# Design review: a nanobody against the exodeoxyribonuclease V alpha subunit

The target was the exodeoxyribonuclease V alpha subunit from Pseudomonadota, possibly a single domain of it.

Target sequence: MKTSSNLPHNTDHPQEKLQGSVERVTFHSESSGFCVLRVKVKGQRELITVIGSAASATAGEYIDCLGFWVNDRQHGQQFKTVSIKIVPPTTAKAV

Starting nanobody, numbered sequentially rather than by an antibody scheme: QVQLQESGGGLVQPGGSLRLSCAASGTLVRNTALGWYRQAPGKERELVASIELGGITEYAESVEGRFTISRDNVKNTLYLQMNSLKPEDTAMYYCRDFISDSWGQGTQVTVSS

Predicted structure:
Amino acid sequence: MKTSSNLPHNTDHPQEKLQGSVERVTFHSESSGFCVLRVKVKGQRELITVIGSAASATAGEYIDCLGFWVNDRQHGQQFKTVSIKIVPPTTAKAV
Amino acid sequence: QVQLQESGGGLVQPGGSLRLSCAASGTLVRNTALGWYRQAPGKERELVASIELGGITEYAESVEGRFTISRDNVKNTLYLQMNSLKPEDTAMYYCRDFISDSWGQGTQVTVSS
């Protein structure tokens, strides 16, 4: 919840990184790019809700995001993005 | 826990108007992204209107110009104003919180002469 954040509003926070595979696209607007994604992130037991803007959003894609974590008790952990970049899937046997 | 409850459906003549309400609890309507869907008998559920976090709205082509989605932050309620109703608008209407992926139970709209 943006307005209930304990973070200082006038302090620059370093952007954080999040990478993972898109498990589901809950919503995507083709006109504005707004999207709500469920993302599988290594080291996280539960899917992470990623909110942002992207020209396309497809389940199965691997994404690299810059943004900030937001705590919301009703919606769980969310990652609000400044940018979303679709990247090639990482494989252990790519050679 | 997000809970959504629709109301305001009913029987209306073609050309008439209805306003649907979706009362929310467990979330604030200004802090989430919401939408109205409808499902006619024998058809898949379709997105009718949406309002995203920044307040940008979008509409299905079939309802654009006739339907208006809005939020009331004081009542914590999502609305769908439906004008110039047509028989093809007959459906069960549902609200959805995209962030929690929560649905209401639906309200029936029937447009019949």
């Amino acid at each position: 919840m943006k307005t209930s954040s304990n973070l200082p509003h006038n302090t620059d926070h370093p952007q954080e990184k999040l990478q993972g595979s898109v498990e589901r696209v809950t919503f995507h607007s083709e006109s504005s790019g707004f999207c709500v994604l469920r993302v599988k992130v290594k080291g996280q037991r539960e899917l992470i809700t990623v909110i942002g803007s992207a020209a396309s959003a497809t389940a199965g894609e691997y994404i690299d995001c810059l943004g900030f974590w937001v705590n919301d008790r009703q919606h769980g952990q969310q990652f609000k993005t400044v940018s979303i970049k679709i990247v090639p899937p990482t494989t252990a046997k790519a050679v | 826990q997000v809970q959504l409850q629709e109301s305001g459906g009913g029987l209306v003549q073609p050309g008439g108007s209805l306003r649907l309400s979706c009362a929310a609890s467990g979330t604030l309507v200004r802090n989430t992204a919401l939408g109205w869907y409808r499902q006619a008998p024998g058809k898949e559920r379709e997105l009718v209107a949406s309002i995203e976090l920044g307040g940008i709205t979008e509409y299905a082509e079939s309802v654009e110009g006739r339907f208006t989605i809005s939020r009331d932050n004081v009542k914590n309620t999502l609305y769908l104003q439906m004008n110039s109703l047509k028989p093809e608008d007959t459906a069960m209407y549902y609200c959805r919180d995209f962030i929690s992926d929560s649905w209401g139970q639906g309200t029936q709209v029937t447009v019949s002469s």

Every structure and outcome here was predicted by a model, and no binding was measured.

## 1. Asn31Pro + Phe98Ser + Ile99Trp + Asp101Glu

This variant ranked far worse than the starting design, which remained the reference. In the binder's CDR3, Phe98 had rested on target Phe27, Ile99 on target Ile51 and His75, and Asp101 on target Thr26. The variant could not be placed reliably. Removing one aromatic ring while adding a larger one next door may have spoiled the fit, but no edit was isolated.

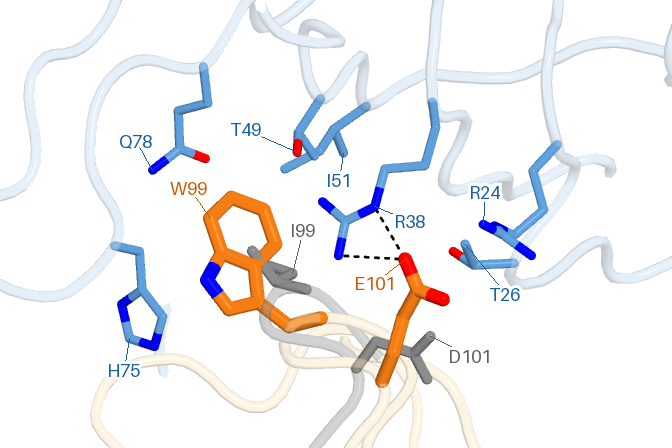
Ile99Trp + Asp101Glu near target Arg24, Thr26, Ile51 and His75, with old side chains gray, new ones orange and target residues blue. Dashes in these pictures mark polar contacts in a single prediction; some don't hold up in repeat predictions, and the text doesn't count them.

## 2. Ala33Thr + Glu52Thr + Glu58Leu + Ile99Asn

These edits also ranked far worse, leaving the binding mode unresolved. Binder Ala33 and Glu52 had lain against target Phe34, while Glu58 in CDR2 hydrogen-bonded to target Ser29 and Ser31. Leucine's side chain cannot make those bonds, and asparagine at 99 probably suited target Ile51 less than isoleucine did.

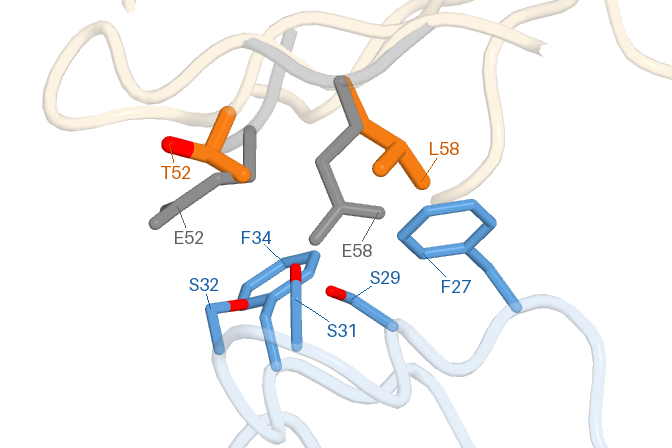
Glu58Leu + Glu52Thr overlaid on the reference pose, near target Ser29, Ser31 and Phe34.

## 3. Asp97Glu

Asp97Glu ranked better and became the reference. Both acids at this CDR3 position hydrogen-bonded to target His75. Glutamate's extra methylene may have let it reach the histidine more comfortably, although the unchanged partner does not itself explain the gain.

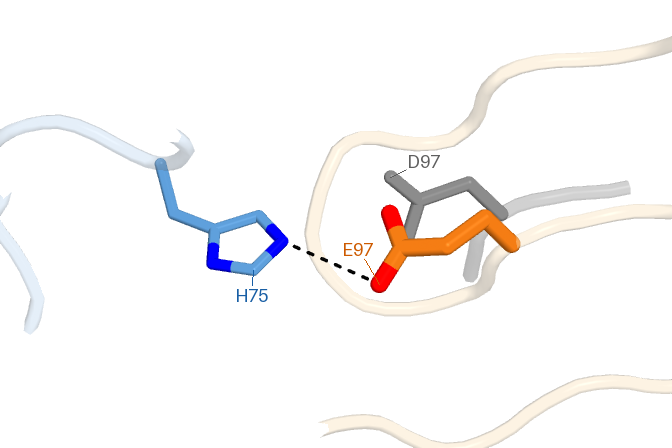
Asp97Glu beside target His75.

## 4. Leu53Ala + Glu58Tyr + Ile99Tyr

Against the new reference, this combination ranked far worse. No dependable complex emerged. The edits shortened binder Leu53, which had leaned on target Phe34, and removed the acid bonded to target Ser29 and the backbone of Glu30 and Ser31. Tyrosine at 99 may also have been too bulky beside target Ile51 and His75.

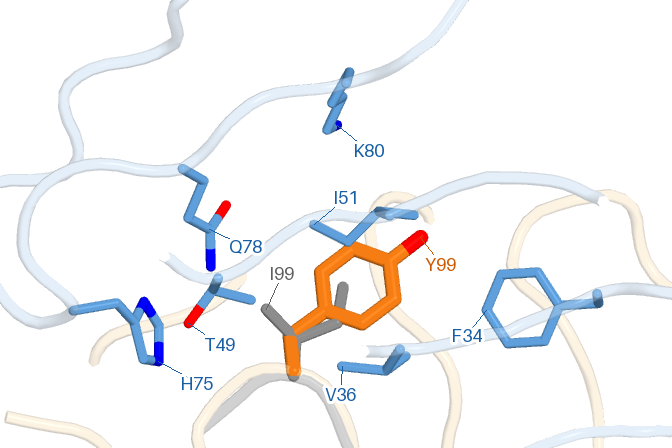
Ile99Tyr among target Val36, Ile51, His75 and Gln78.

## 5. Thr32Ser + Leu53Phe + Asp101Asn

The variant ranked far worse. Binder position 32 still grazed target His75, and Phe53 still met target Phe34. Asn101 stayed against target Thr26 but, being neutral, lost the salt bridge to target Arg24. Hydrogen bonds from binder Glu52 to target Ser32 and from binder Glu58 to the target's Glu30 backbone also disappeared, so the cost could have arisen in CDR2, CDR3 or both.

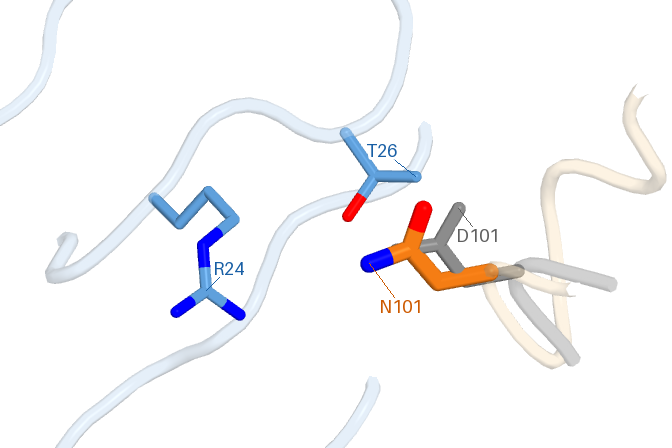
Asp101Asn beside target Arg24 and Thr26.

## 6. Ser50Met + Phe98Arg + Ile99Thr

Together these ranked far worse, with no trustworthy placement. Binder Ser50 and Phe98 had both contacted target Phe27. Putting a longer side chain and a positive charge around that ring, while making position 99 smaller and more polar, plausibly disrupted the hydrophobic center of the interface.

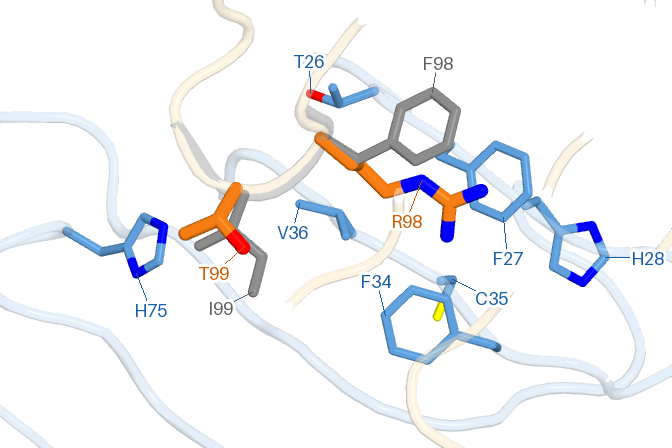
Phe98Arg + Ile99Thr overlaid on the reference pose, near target Phe27, Val36 and His75.

## 7. Arg30Ser

Arg30Ser ranked about level with the reference and was not adopted. Neither residue at this CDR1 position made lasting contact with the target, so the positive charge appeared dispensable.

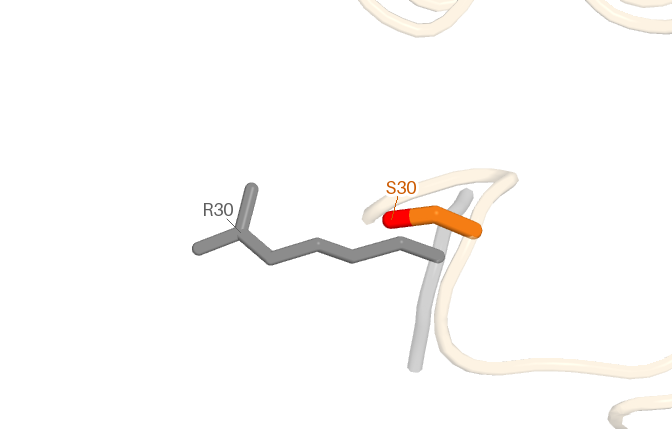
Arg30Ser, with no target residue close enough to draw.

## 8. Thr32Leu

The ranking hardly moved with Thr32Leu, and the reference stood. Like threonine, leucine in this part of CDR1 only brushed target His75, apparently finding little to bury its extra hydrophobic surface against.

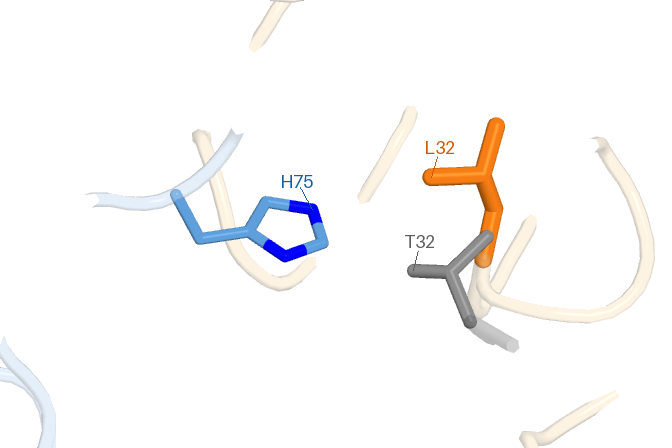
Thr32Leu near target His75.

## 9. Ala33Ile + Glu52Arg + Leu53Phe + Phe98Leu

This set ranked worse. Binder Ile33 reached target Ile51 as well as Phe34, and Leu98 kept the contact with target Phe27. CDR2, however, loosened: Arg52 lacked the hydrogen bond to target Ser32, and position 53 shifted from target Phe34 to Lys80. Binder Ile56 and Glu58 also lost contacts along the target's Ser29 to Ser32 stretch. Those losses may have outweighed the added packing.

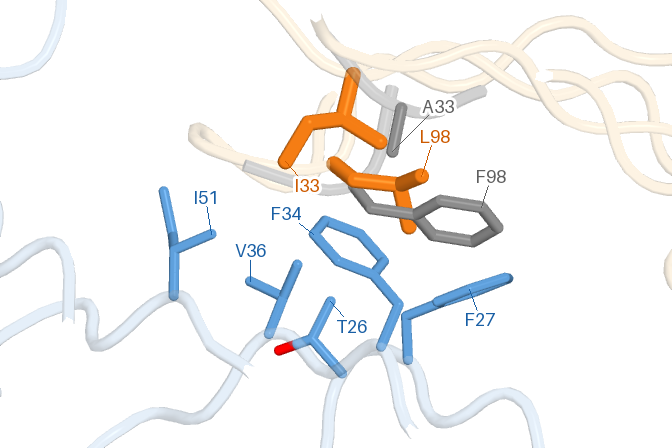
Phe98Leu + Ala33Ile near target Phe27, Phe34 and Ile51.

## 10. Ile56Glu

On its own, Ile56Glu ranked worse. The CDR2 isoleucine had sat against target Ser32, which glutamate scarcely reached. Lost packing was a likely cause, and another acid in a segment already carrying binder Glu52 and Glu58 may have added repulsion.

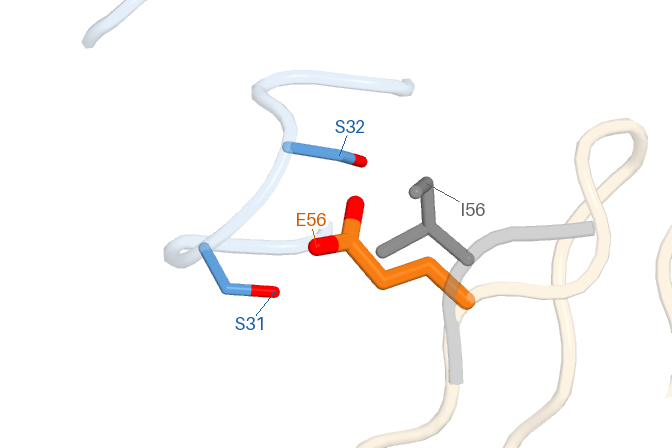
Ile56Glu beside target Ser31 and Ser32.

## 11. Glu58Asp + Ser100Ala + Asp101Gln

This variant ranked better, and all three edits were carried forward. The shorter Asp58 kept hydrogen bonds to target Ser29 and the Ser31 backbone, and traded the bond to the Glu30 backbone for one to the Ser31 side chain. Binder position 100 remained at the fringe of target His75.

Gln101 replaced the salt bridge to target Arg24 with a hydrogen bond, bonded to target Thr26 and lay against target Arg38, while binder Arg96 lost its bond to the Thr26 backbone. A charge at 101 was therefore not essential here. Glutamine's greater reach may have distinguished it from the asparagine of variant 5, though neither was tested alone.

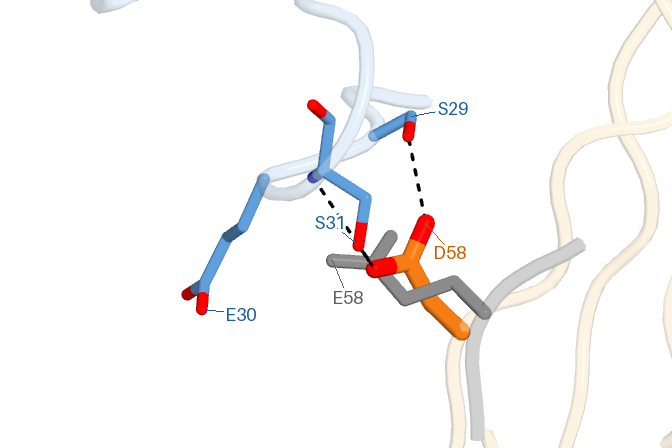
Glu58Asp beside target Ser29, Glu30 and Ser31.

## 12. Ser50Tyr + Ile56Asn + Phe98Gln + Ala100Gln

With these edits the design ranked far worse and had no clear position on the target. Polar amides replaced binder Ile56, which had covered target Ser32, and Phe98, which had covered target Thr26 and Phe27. Tyrosine at 50 may additionally have crowded that same target ring.

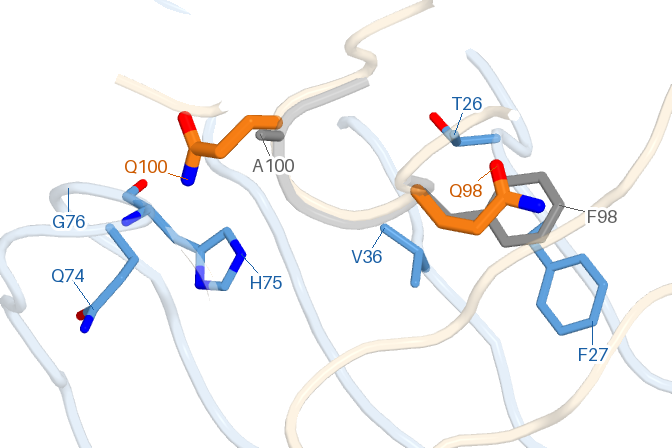
Phe98Gln + Ala100Gln overlaid on the reference pose, near target Thr26, Phe27 and His75.

## 13. Thr32Ser

Thr32Ser alone ranked about the same, so the reference was kept. Its contact with target His75 stayed marginal. Elsewhere, binder Ile99 and Ala100 settled against target Gln78 and His75 respectively, while Gln101 lost its packing with target Thr26. This neutral result suggested that the other edits drove the decline in variant 5.

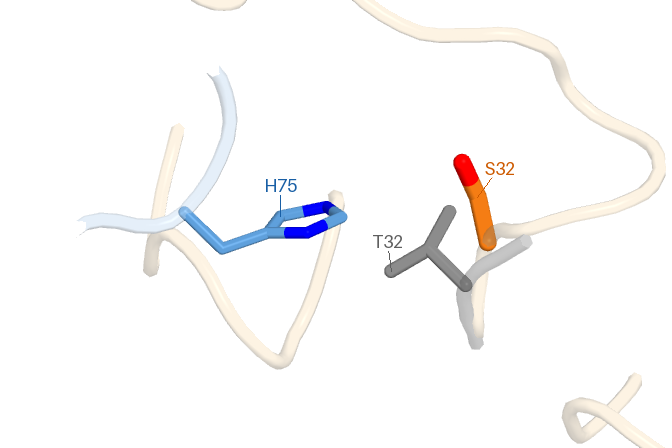
Thr32Ser near target His75.

## 14. Glu97Thr

The single edit Glu97Thr ranked far worse. Glutamate had hydrogen-bonded to target His75, and without it the model could not settle on a complex. Threonine is shorter, branched and uncharged, so it may have missed the histidine or reshaped CDR3. Alongside variant 3, this pointed to a preference for a long acid.

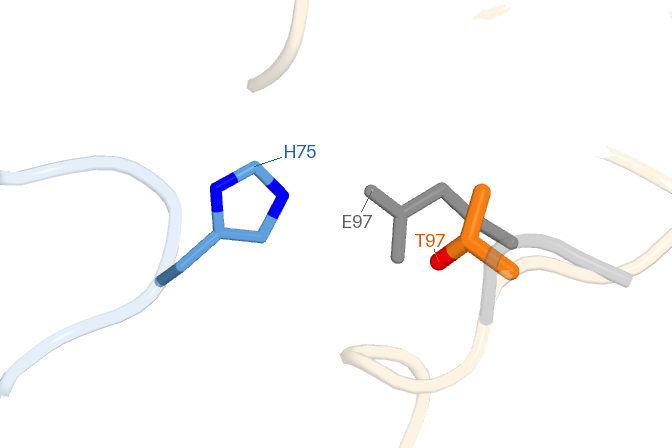
Glu97Thr overlaid on the reference pose, beside target His75.

## 15. Thr27Gln + Arg30Ser + Thr32Ser + Glu52Asp

The combination ranked better and took over as the reference. CDR1 engaged target Gln74 more fully: binder Gln27 maintained the packing there, while new hydrogen bonds came from binder Ser32, the Leu28 backbone, and both backbone and side chain of Asn31. In CDR2, Asp52 retained target Ser32 and Phe34 as partners but no longer reached target Phe27.

The network around Gln74 was a plausible source of the gain. Arg30Ser and Thr32Ser had each been neutral alone, so Thr27Gln, Glu52Asp or an interplay among the edits was probably needed.

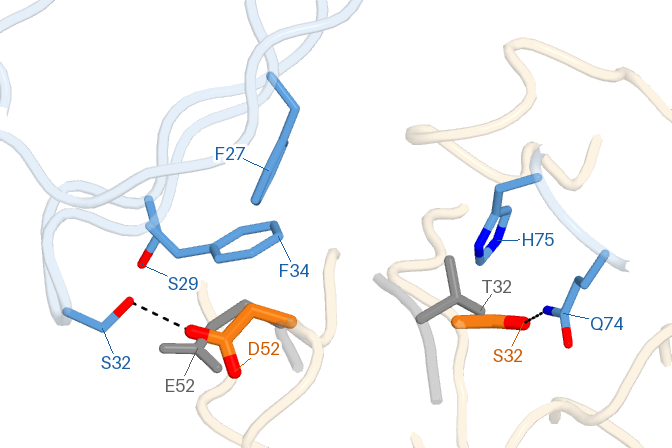
Binder edits Glu52Asp + Thr32Ser near target Ser32, Phe34, Gln74 and His75.

## 16. Asp52Ser + Phe98Gly + Ala100Thr

This variant ranked far worse, and its docking was uncertain. Glycine removed the binder ring that had lain on target Thr26 and Phe27, and probably made CDR3 more flexible. Serine at 52 also removed the carboxylate bonded to target Ser32, so the blame could not be apportioned.

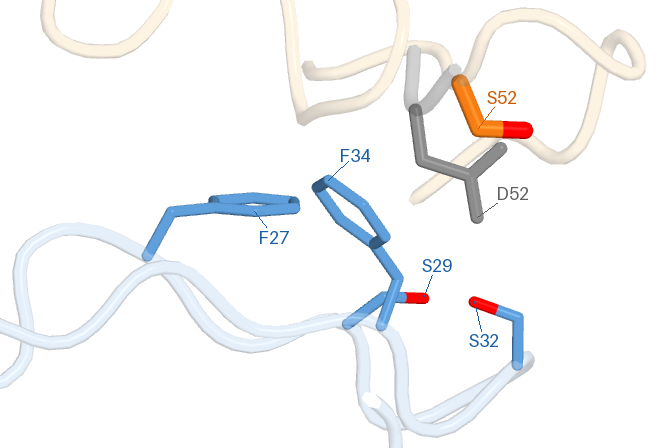
Asp52Ser overlaid on the reference pose, near target Phe27, Ser32 and Phe34.

## 17. Asn31His + Asp52Tyr + Ile56Phe + Ala100Val

These edits likewise ranked far worse, yielding no reliable arrangement. Binder Asn31 had hydrogen-bonded to target Gln74, and binder Asp52 and Ile56 had both met target Ser32. Rings at those positions may have been too large to preserve the close fit to either target loop.

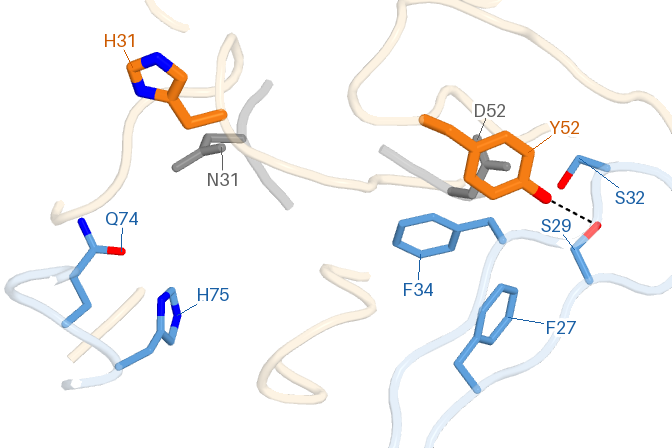
Asp52Tyr + Asn31His near target Ser32, Phe34 and Gln74.

## The resulting design and the target's preferences

Variant 15 was the best overall and ranked far better than the start, with a confidently predicted interface. It carried Thr27Gln + Arg30Ser + Thr32Ser + Glu52Asp + Glu58Asp + Asp97Glu + Ser100Ala + Asp101Gln.

Final sequence: QVQLQESGGGLVQPGGSLRLSCAASGQLVSNSALGWYRQAPGKERELVASIDLGGITDYAESVEGRFTISRDNVKNTLYLQMNSLKPEDTAMYYCREFIAQSWGQGTQVTVSS

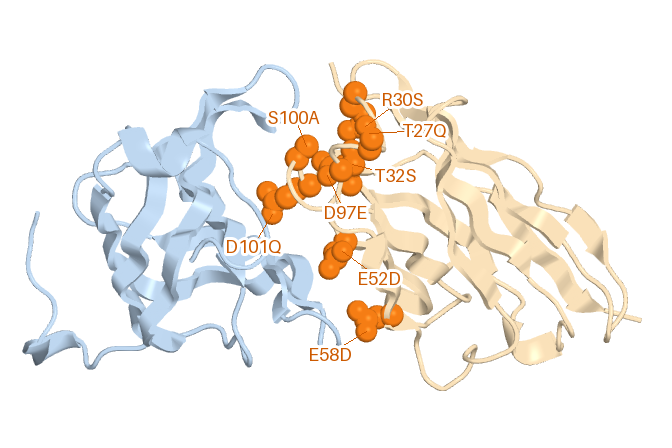
The final complex, with the target pale blue, the binder pale orange and side chains changed from the start as orange spheres.

The predictions favored a hydrophobic center, with binder Phe98 and Leu47 on target Phe27, Ala33 and Leu53 on target Phe34, and Ile99 on target Ile51 and His75. Single edits gave the clearest evidence for two further choices: glutamate at binder 97, facing target His75, and isoleucine over glutamate at 56, against target Ser32.

Around that center, the favored side chains were polar, though the evidence came from combined edits. Short acids at binder 52 and 58 bonded to the target's serines, binder Asn31 and Ser32 to target Gln74, and binder Gln101 to target Thr26.

The predictions argued against shortening the side chain at binder 97 and, less directly, against bulky residues at 50, 52 and 58. They also favored leaving Phe98 and Ile99 intact: every variant that replaced either ranked worse, although always in the company of other edits.